Designing an antibody against a DUF4160 domain-containing protein

The target is a bacterial DUF4160 domain-containing protein: MPRIKGIPGPYRFFFTSFDCIEPPHVHVERENKTCKFWLEPLGLARSHGFSARELNAIRRIIQTHRAIILEVWHEHCG

The starting antibody Fv, with its heavy chain (HC) and light chain (LC) each numbered sequentially, is: VH: EVQLEESGGGLVTPGGSLRLSCAASGYNVGEYIMSWVRQTPEKRLEWVAFILEYTDSASYPDTVKGRFTISRDDAKNTLYLQMSSLQSEDTAMYYCTRYDRRLTMYWGRGTTLTVSS VL: QAVVTQESALTTSPGETVTLTCRSSTGAVTESHDANWVQEKPDHLFTGLIGATDNRAAGVPVRFSGSLIGGKAALTITGAQTEDEAIYFCALWHKSRIVFGGGTKLTVL

Predicted starting complex, target first:
């Protein structure tokens, strides 16, 4: 399960080998909370446990780091 | 606790069809990645299908693609494997599996499929 | 097609540390291969031990650990016990495909 390194904050950003059959996306986790964001275009796919405030913060982090997240996706799945 | 119970195995002639079922309890089948894995008479393990959580997205190896279909019924909390155009090489014990969020596997007890003339 | 290779058999003794390995024909095993370790006991009882290289499944004894060593996935049993006598399979993810190894028969004498 490749983790995306160099993104500051309390969230884990990662991929799994199962992800490669879908369009580019990233999994985000903190404790028991999880979500999934599509990357092209950026959009929330689903969430469990995160508040709207937290999801807005996560979205901004993904916007800031989108290029490296996509690079890791293509390295993992490409 | 999590339990997976496979059923529907049996004896089928080449070219036949069969549907395997996997009744799940202790969790909702739609919330986790699930798969079918088979063990051949030669004791080799082979992945035959998986289905992603929350979607109908599924994947198959070339050996079964076009012949096998994985699906689930959330209302019955049951996973299926529809098999058609069965061949002798499909003879195996078939296991229902679930991946947790850490990608560890939970396995059922299996159901036997025999494809023989 | 990728081939995943494991030792066919290993022998250990109670209290010893033993390491099982899992190699891919396509190159070094990395975290992207999401290595899985599964134990088979009689009669056809399969138990998932390790997922995604090093994640221990709930209820699995802490003596089981997963890692990457020297370009291979590894299952280490620290302080083997007699009940650990079993067949151990690894599975490696090669992009959109899951490939199982041939299994290692572990004997504990």

All structures here are predicted, and every binding outcome is computed from them rather than measured.

1. What does HC L52P, in CDR-H2, do to the starting design, our first baseline?

Result: Predicted binding is greatly reduced. HC L52 rests against target F18, I21 and E22, but with proline the complex cannot be modelled reliably. Proline restricts the backbone and may distort the loop, though there are no dependable contacts to confirm this. The baseline stays.

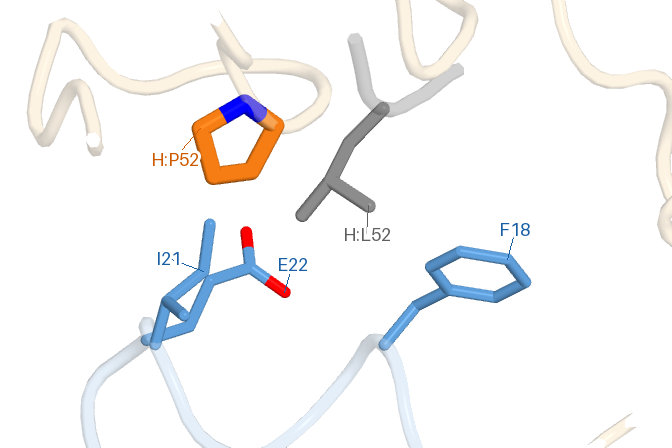
HC L52P is shown with target F18, I21 and E22, with the old side chain in gray, the new one in orange and target residues in blue. Only one of the repeated predictions is pictured each time, with dashes for its possible hydrogen bonds; only those that persist from model to model count as bonds in the text.

2. How does HC L52F fare together with LC W93F, in CDR-L3?

Result: The variant is predicted to bind far worse and is dropped. Both original residues lie against target F18, and LC W93 also meets target S17. One side chain grows while the other shrinks, and the resulting pose is too uncertain to show which is responsible.

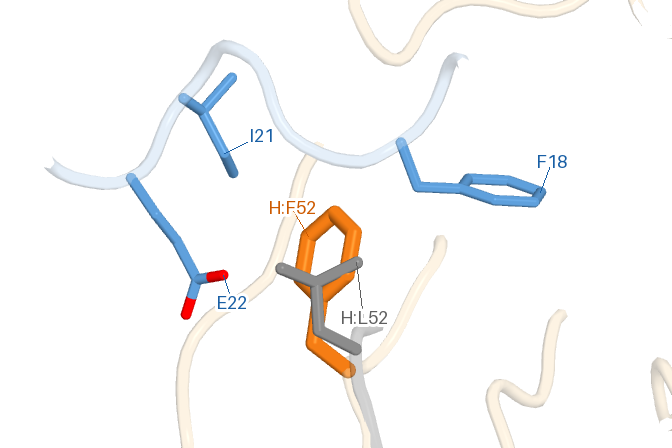
HC L52F is shown beside target F18, I21 and E22.

3. What follows from pairing HC S57R, in CDR-H2, with LC S96A, in CDR-L3?

Result: Predicted binding is essentially unchanged, so neither is kept. HC S57 hydrogen-bonds to target E22, whereas arginine lies against it without forming a salt bridge. LC position 96 only grazes target I21 as either serine or alanine.

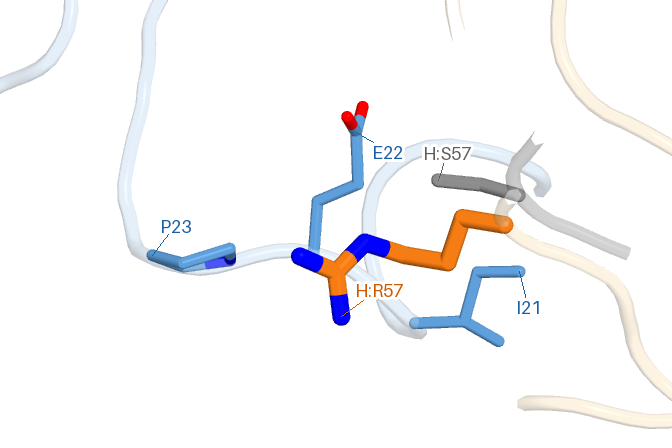
HC S57R appears with target I21, E22 and P23.

4. Does HC A58L, in CDR-H2, make a difference?

Result: Predicted binding is about the same, and the baseline stands. Leucine, like alanine, just brushes target I21, so the extra hydrophobic bulk seems to go unused. A hydrogen bond appears between HC T55 and target E22 without evident benefit.

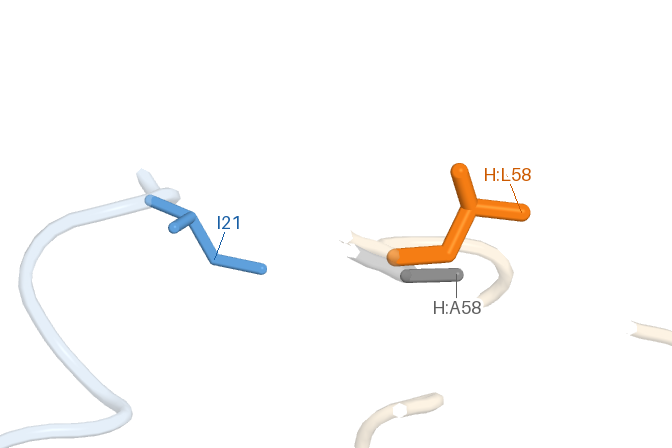
HC A58L is drawn next to target I21.

5. What happens when HC L52M is combined with LC D34R, in CDR-L1?

Result: The pair is far inferior by the computed score and is discarded. LC D34 hydrogen-bonds to the backbone of target M1 and S17 and to the S17 side chain. Arginine is longer and cannot accept those bonds through its side chain. However, no trustworthy pose emerges, and HC L52, which sits on target F18, I21 and E22, changes too, so the cause is unresolved.

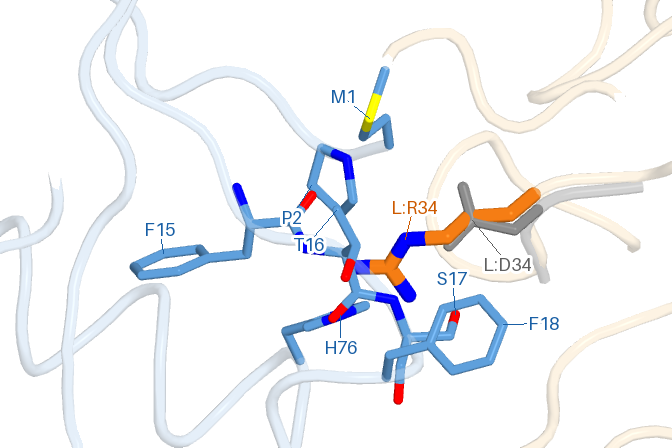
LC D34R, laid onto the earlier design's pose, is shown with target M1, P2, S17 and nearby residues.

6. What is the effect of LC K95N, in CDR-L3?

Result: Predicted binding is reduced, and lysine stays. It makes only glancing contact with target S17, C77 and G78, while asparagine makes no lasting contact. Lysine's reach and positive charge may suit the target's C-terminal end, but such faint contacts explain little.

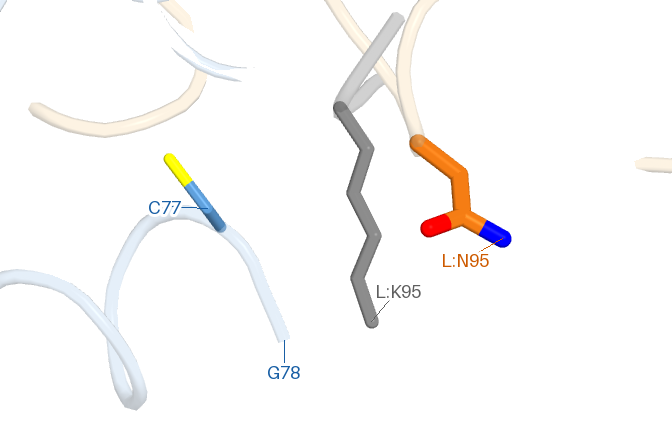
LC K95N is shown near target C77 and G78.

7. How does LC W93M compare with the baseline?

Result: It is predicted to bind better and becomes the baseline. Tryptophan leans on target S17 and F18. Methionine keeps the F18 contact, its backbone hydrogen-bonds to S17, and LC I98 now reaches F18 as well. A slimmer side chain may let CDR-L3 settle closer to this target loop.

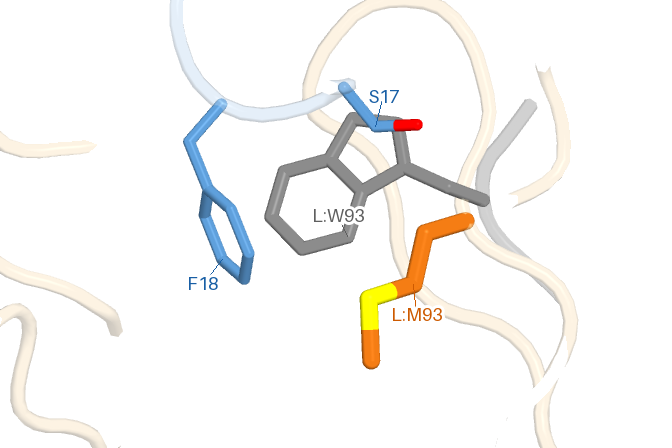
LC W93M appears beside target S17 and F18.

8. What does HC S57R do when joined by HC R101K, in CDR-H3?

Result: Predicted binding is improved, and both substitutions carry forward. In this baseline HC S57 touches target I21, while arginine hydrogen-bonds to the I21 backbone and lies along target E22. HC R101 rests on target T34, whereas lysine only skims target M1. LC K95 gains a hydrogen bond to the target G78 backbone, and HC L52 loses its contact with target F18. Neither substitution can take sole credit, particularly as HC S57R was part of a neutral pair in round 3.

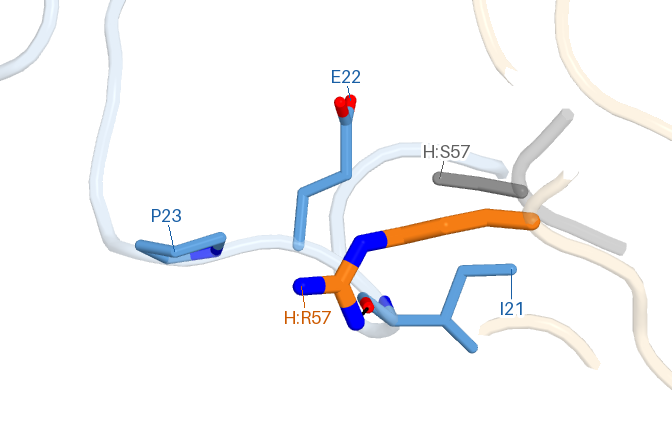
HC S57R is drawn with target I21, E22 and P23.

9. How does LC D34R behave on its own?

Result: Predicted binding is sharply reduced, so aspartate remains. Its hydrogen bonds and close fit with target M1 and S17 give way to a complex with no dependable pose. This substitution alone could therefore account for round 5. The site probably needs a short hydrogen-bond acceptor.

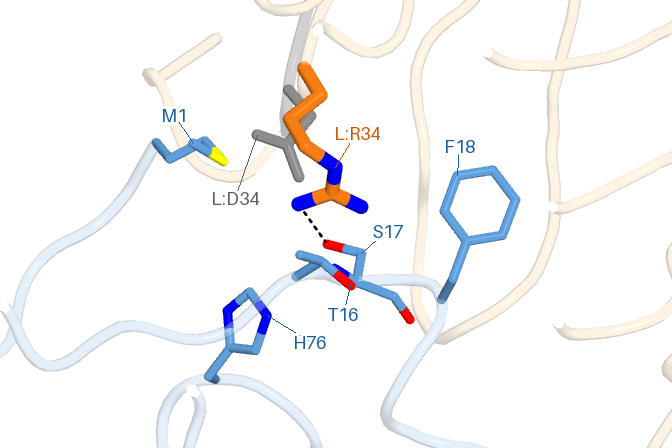
LC D34R is shown with target M1, T16, S17, F18 and H76.

10. What comes of HC T55Y, in CDR-H2, with LC A52F, in CDR-L2?

Result: This variant is predicted to bind much worse and is set aside. HC T55 hardly reaches target E22, while tyrosine lies on E22 and target W38. Phenylalanine keeps LC A52's contact with target M1 and adds target T16. Yet the backbone hydrogen bond between LC E31 and M1 disappears, as do HC L103's contact with M1 and LC S32's hydrogen bond to target H76. The added bulk may displace the target's N-terminus, though the two substitutions cannot be separated here.

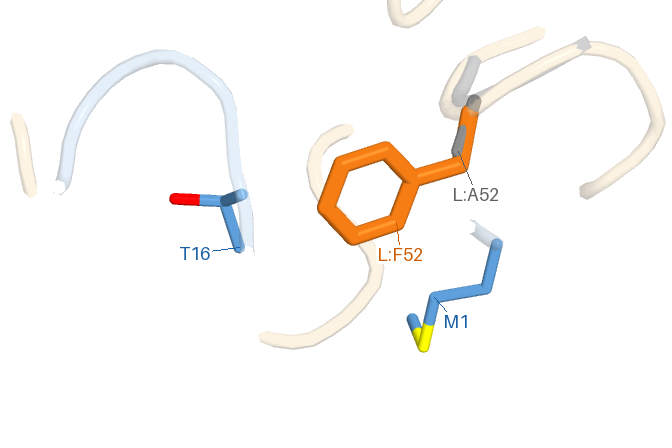
LC A52F appears with target M1 and T16.

11. What does the conservative substitution LC D34E do?

Result: It is inferior by the computed score and is not retained. Glutamate touches target M1, T16 and S17 and still bonds to the S17 backbone, but loses aspartate's hydrogen bonds to the M1 backbone and the S17 side chain. LC E31 also loses its backbone bond to M1. Other contacts shift, including a new salt bridge from HC R57 to target E22. With the charge preserved, side-chain length seems to be what matters.

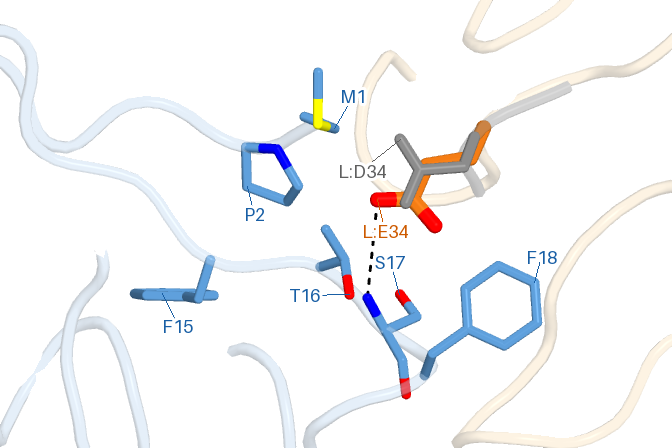
LC D34E is drawn with target M1, T16, S17 and their neighbors.

12. How does LC A52Y fare?

Result: Predicted binding is greatly reduced, and alanine stays. Tyrosine touches target T16 as well as M1, but LC D34 loses its hydrogen bond and packing with M1, and LC S32 its bond to target H76. Together with round 10, this suggests that an aromatic ring here crowds M1 away from its CDR-L1 partners.

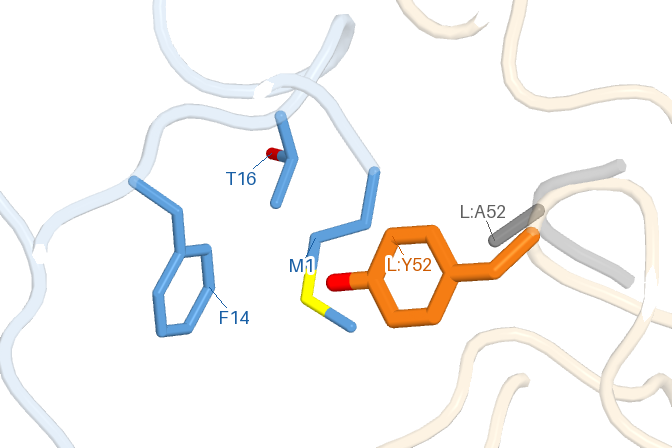
LC A52Y is shown beside target M1, F14 and T16.

13. What happens with HC L52N and LC M93T together?

Result: The pair is superior by the computed score and becomes the baseline. Asparagine keeps leucine's packing on target I21 and E22 and adds hydrogen bonds to E22 and the target F18 backbone. In this baseline LC M93 touches only F18, while threonine also rests on target S17 and bonds to it through its backbone. HC R102 gains a salt bridge to target E29, and HC R57 reaches target P23. Against these gains, HC E53 approaches the like-charged E22, and LC S32 loses its bond to target H76. Compact polar residues appear to suit this loop, although neither substitution is tested alone.

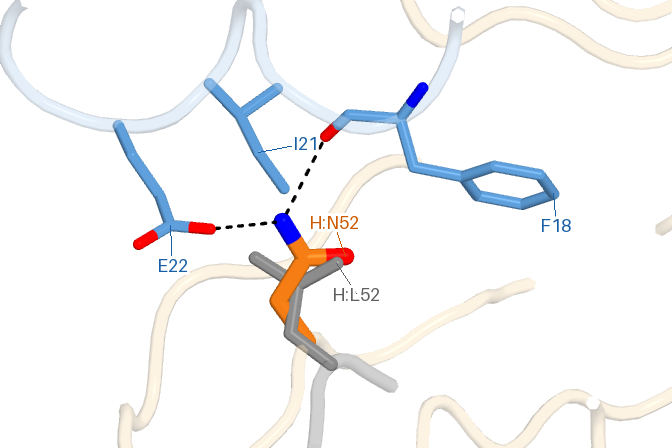
HC L52N appears with target F18, I21 and E22.

14. What is the effect of HC I33Q, in CDR-H1, with LC T93G?

Result: The variant is predicted to bind far worse, so the baseline holds. Glutamine still touches target F18, as isoleucine does, but is more polar. Glycine gives up threonine's F18 packing and its bond to target S17, which it now only grazes. HC N52 also loses its bond to the F18 backbone. Together the substitutions probably weaken the pocket around F18.

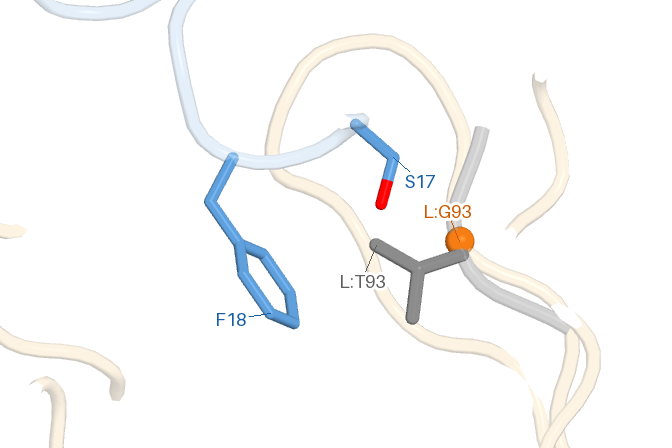
LC T93G is drawn next to target S17 and F18.

15. How do HC I33A and HC N52T compare with the baseline?

Result: Predicted binding is reduced, and neither is adopted. Alanine loses isoleucine's contact with target F18. Threonine still packs against target I21 and E22 but makes neither of asparagine's hydrogen bonds, and LC T93 loses its bond to target S17. New contacts from HC T55 to target E22 and W38 evidently do not compensate. Either substitution, or both, could be responsible.

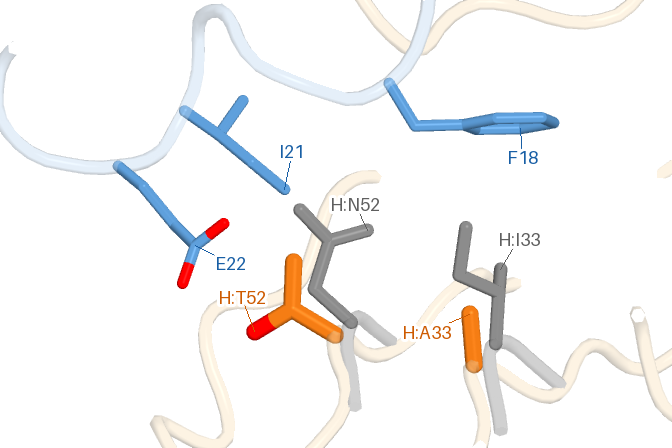
HC N52T and HC I33A are shown with target F18, I21 and E22.

The best design overall comes from round 13 and carries HC L52N, HC S57R, HC R101K and LC W93T. It is predicted to bind far better than the starting design, with a confidently modelled interface.

Its sequence is: VH: EVQLEESGGGLVTPGGSLRLSCAASGYNVGEYIMSWVRQTPEKRLEWVAFINEYTDRASYPDTVKGRFTISRDDAKNTLYLQMSSLQSEDTAMYYCTRYDKRLTMYWGRGTTLTVSS VL: QAVVTQESALTTSPGETVTLTCRSSTGAVTESHDANWVQEKPDHLFTGLIGATDNRAAGVPVRFSGSLIGGKAALTITGAQTEDEAIYFCALTHKSRIVFGGGTKLTVL

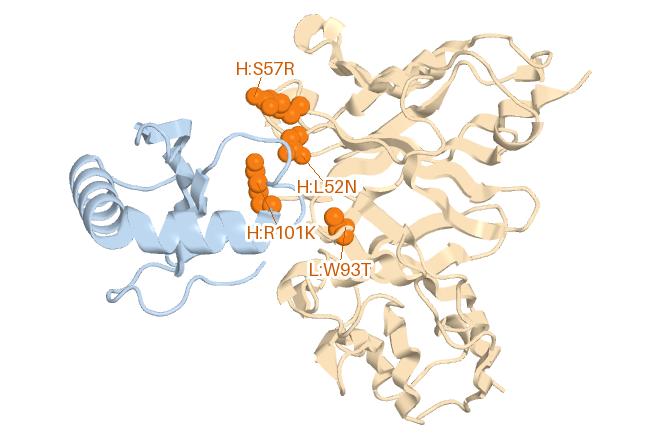
The whole final complex is shown with the target in pale blue, the binder in pale orange and the side chains that differ from the start as orange spheres.

The predictions favor a binder that grips the target loop from T16 to P23 while holding the target's N-terminal M1. Target F18 is central and is enclosed by the hydrophobic HC I33, F50, Y99 and L103 and LC I98. Around it, the favored design uses hydrogen-bonding side chains: HC N52 for the F18 backbone and target E22, HC R57 for the target I21 backbone, and LC S96 for the backbone of target S17, F18 and C20. At LC 93, methionine or threonine is preferred to tryptophan, though the evidence for threonine and for HC N52 and R57 comes from paired substitutions.

Near target M1 and S17, the predictions favor a short acidic residue at LC 34, a small one at LC 52 and an intact backbone bond from LC E31. A long, positive LC K95 appears to suit the target's C-terminal end. They disfavor lengthening LC 34, an aromatic ring at LC 52, proline at HC 52, and combinations that strip side chains from around F18. Extra contacts tend not to help when they cost the hydrogen bonds to M1 and S17.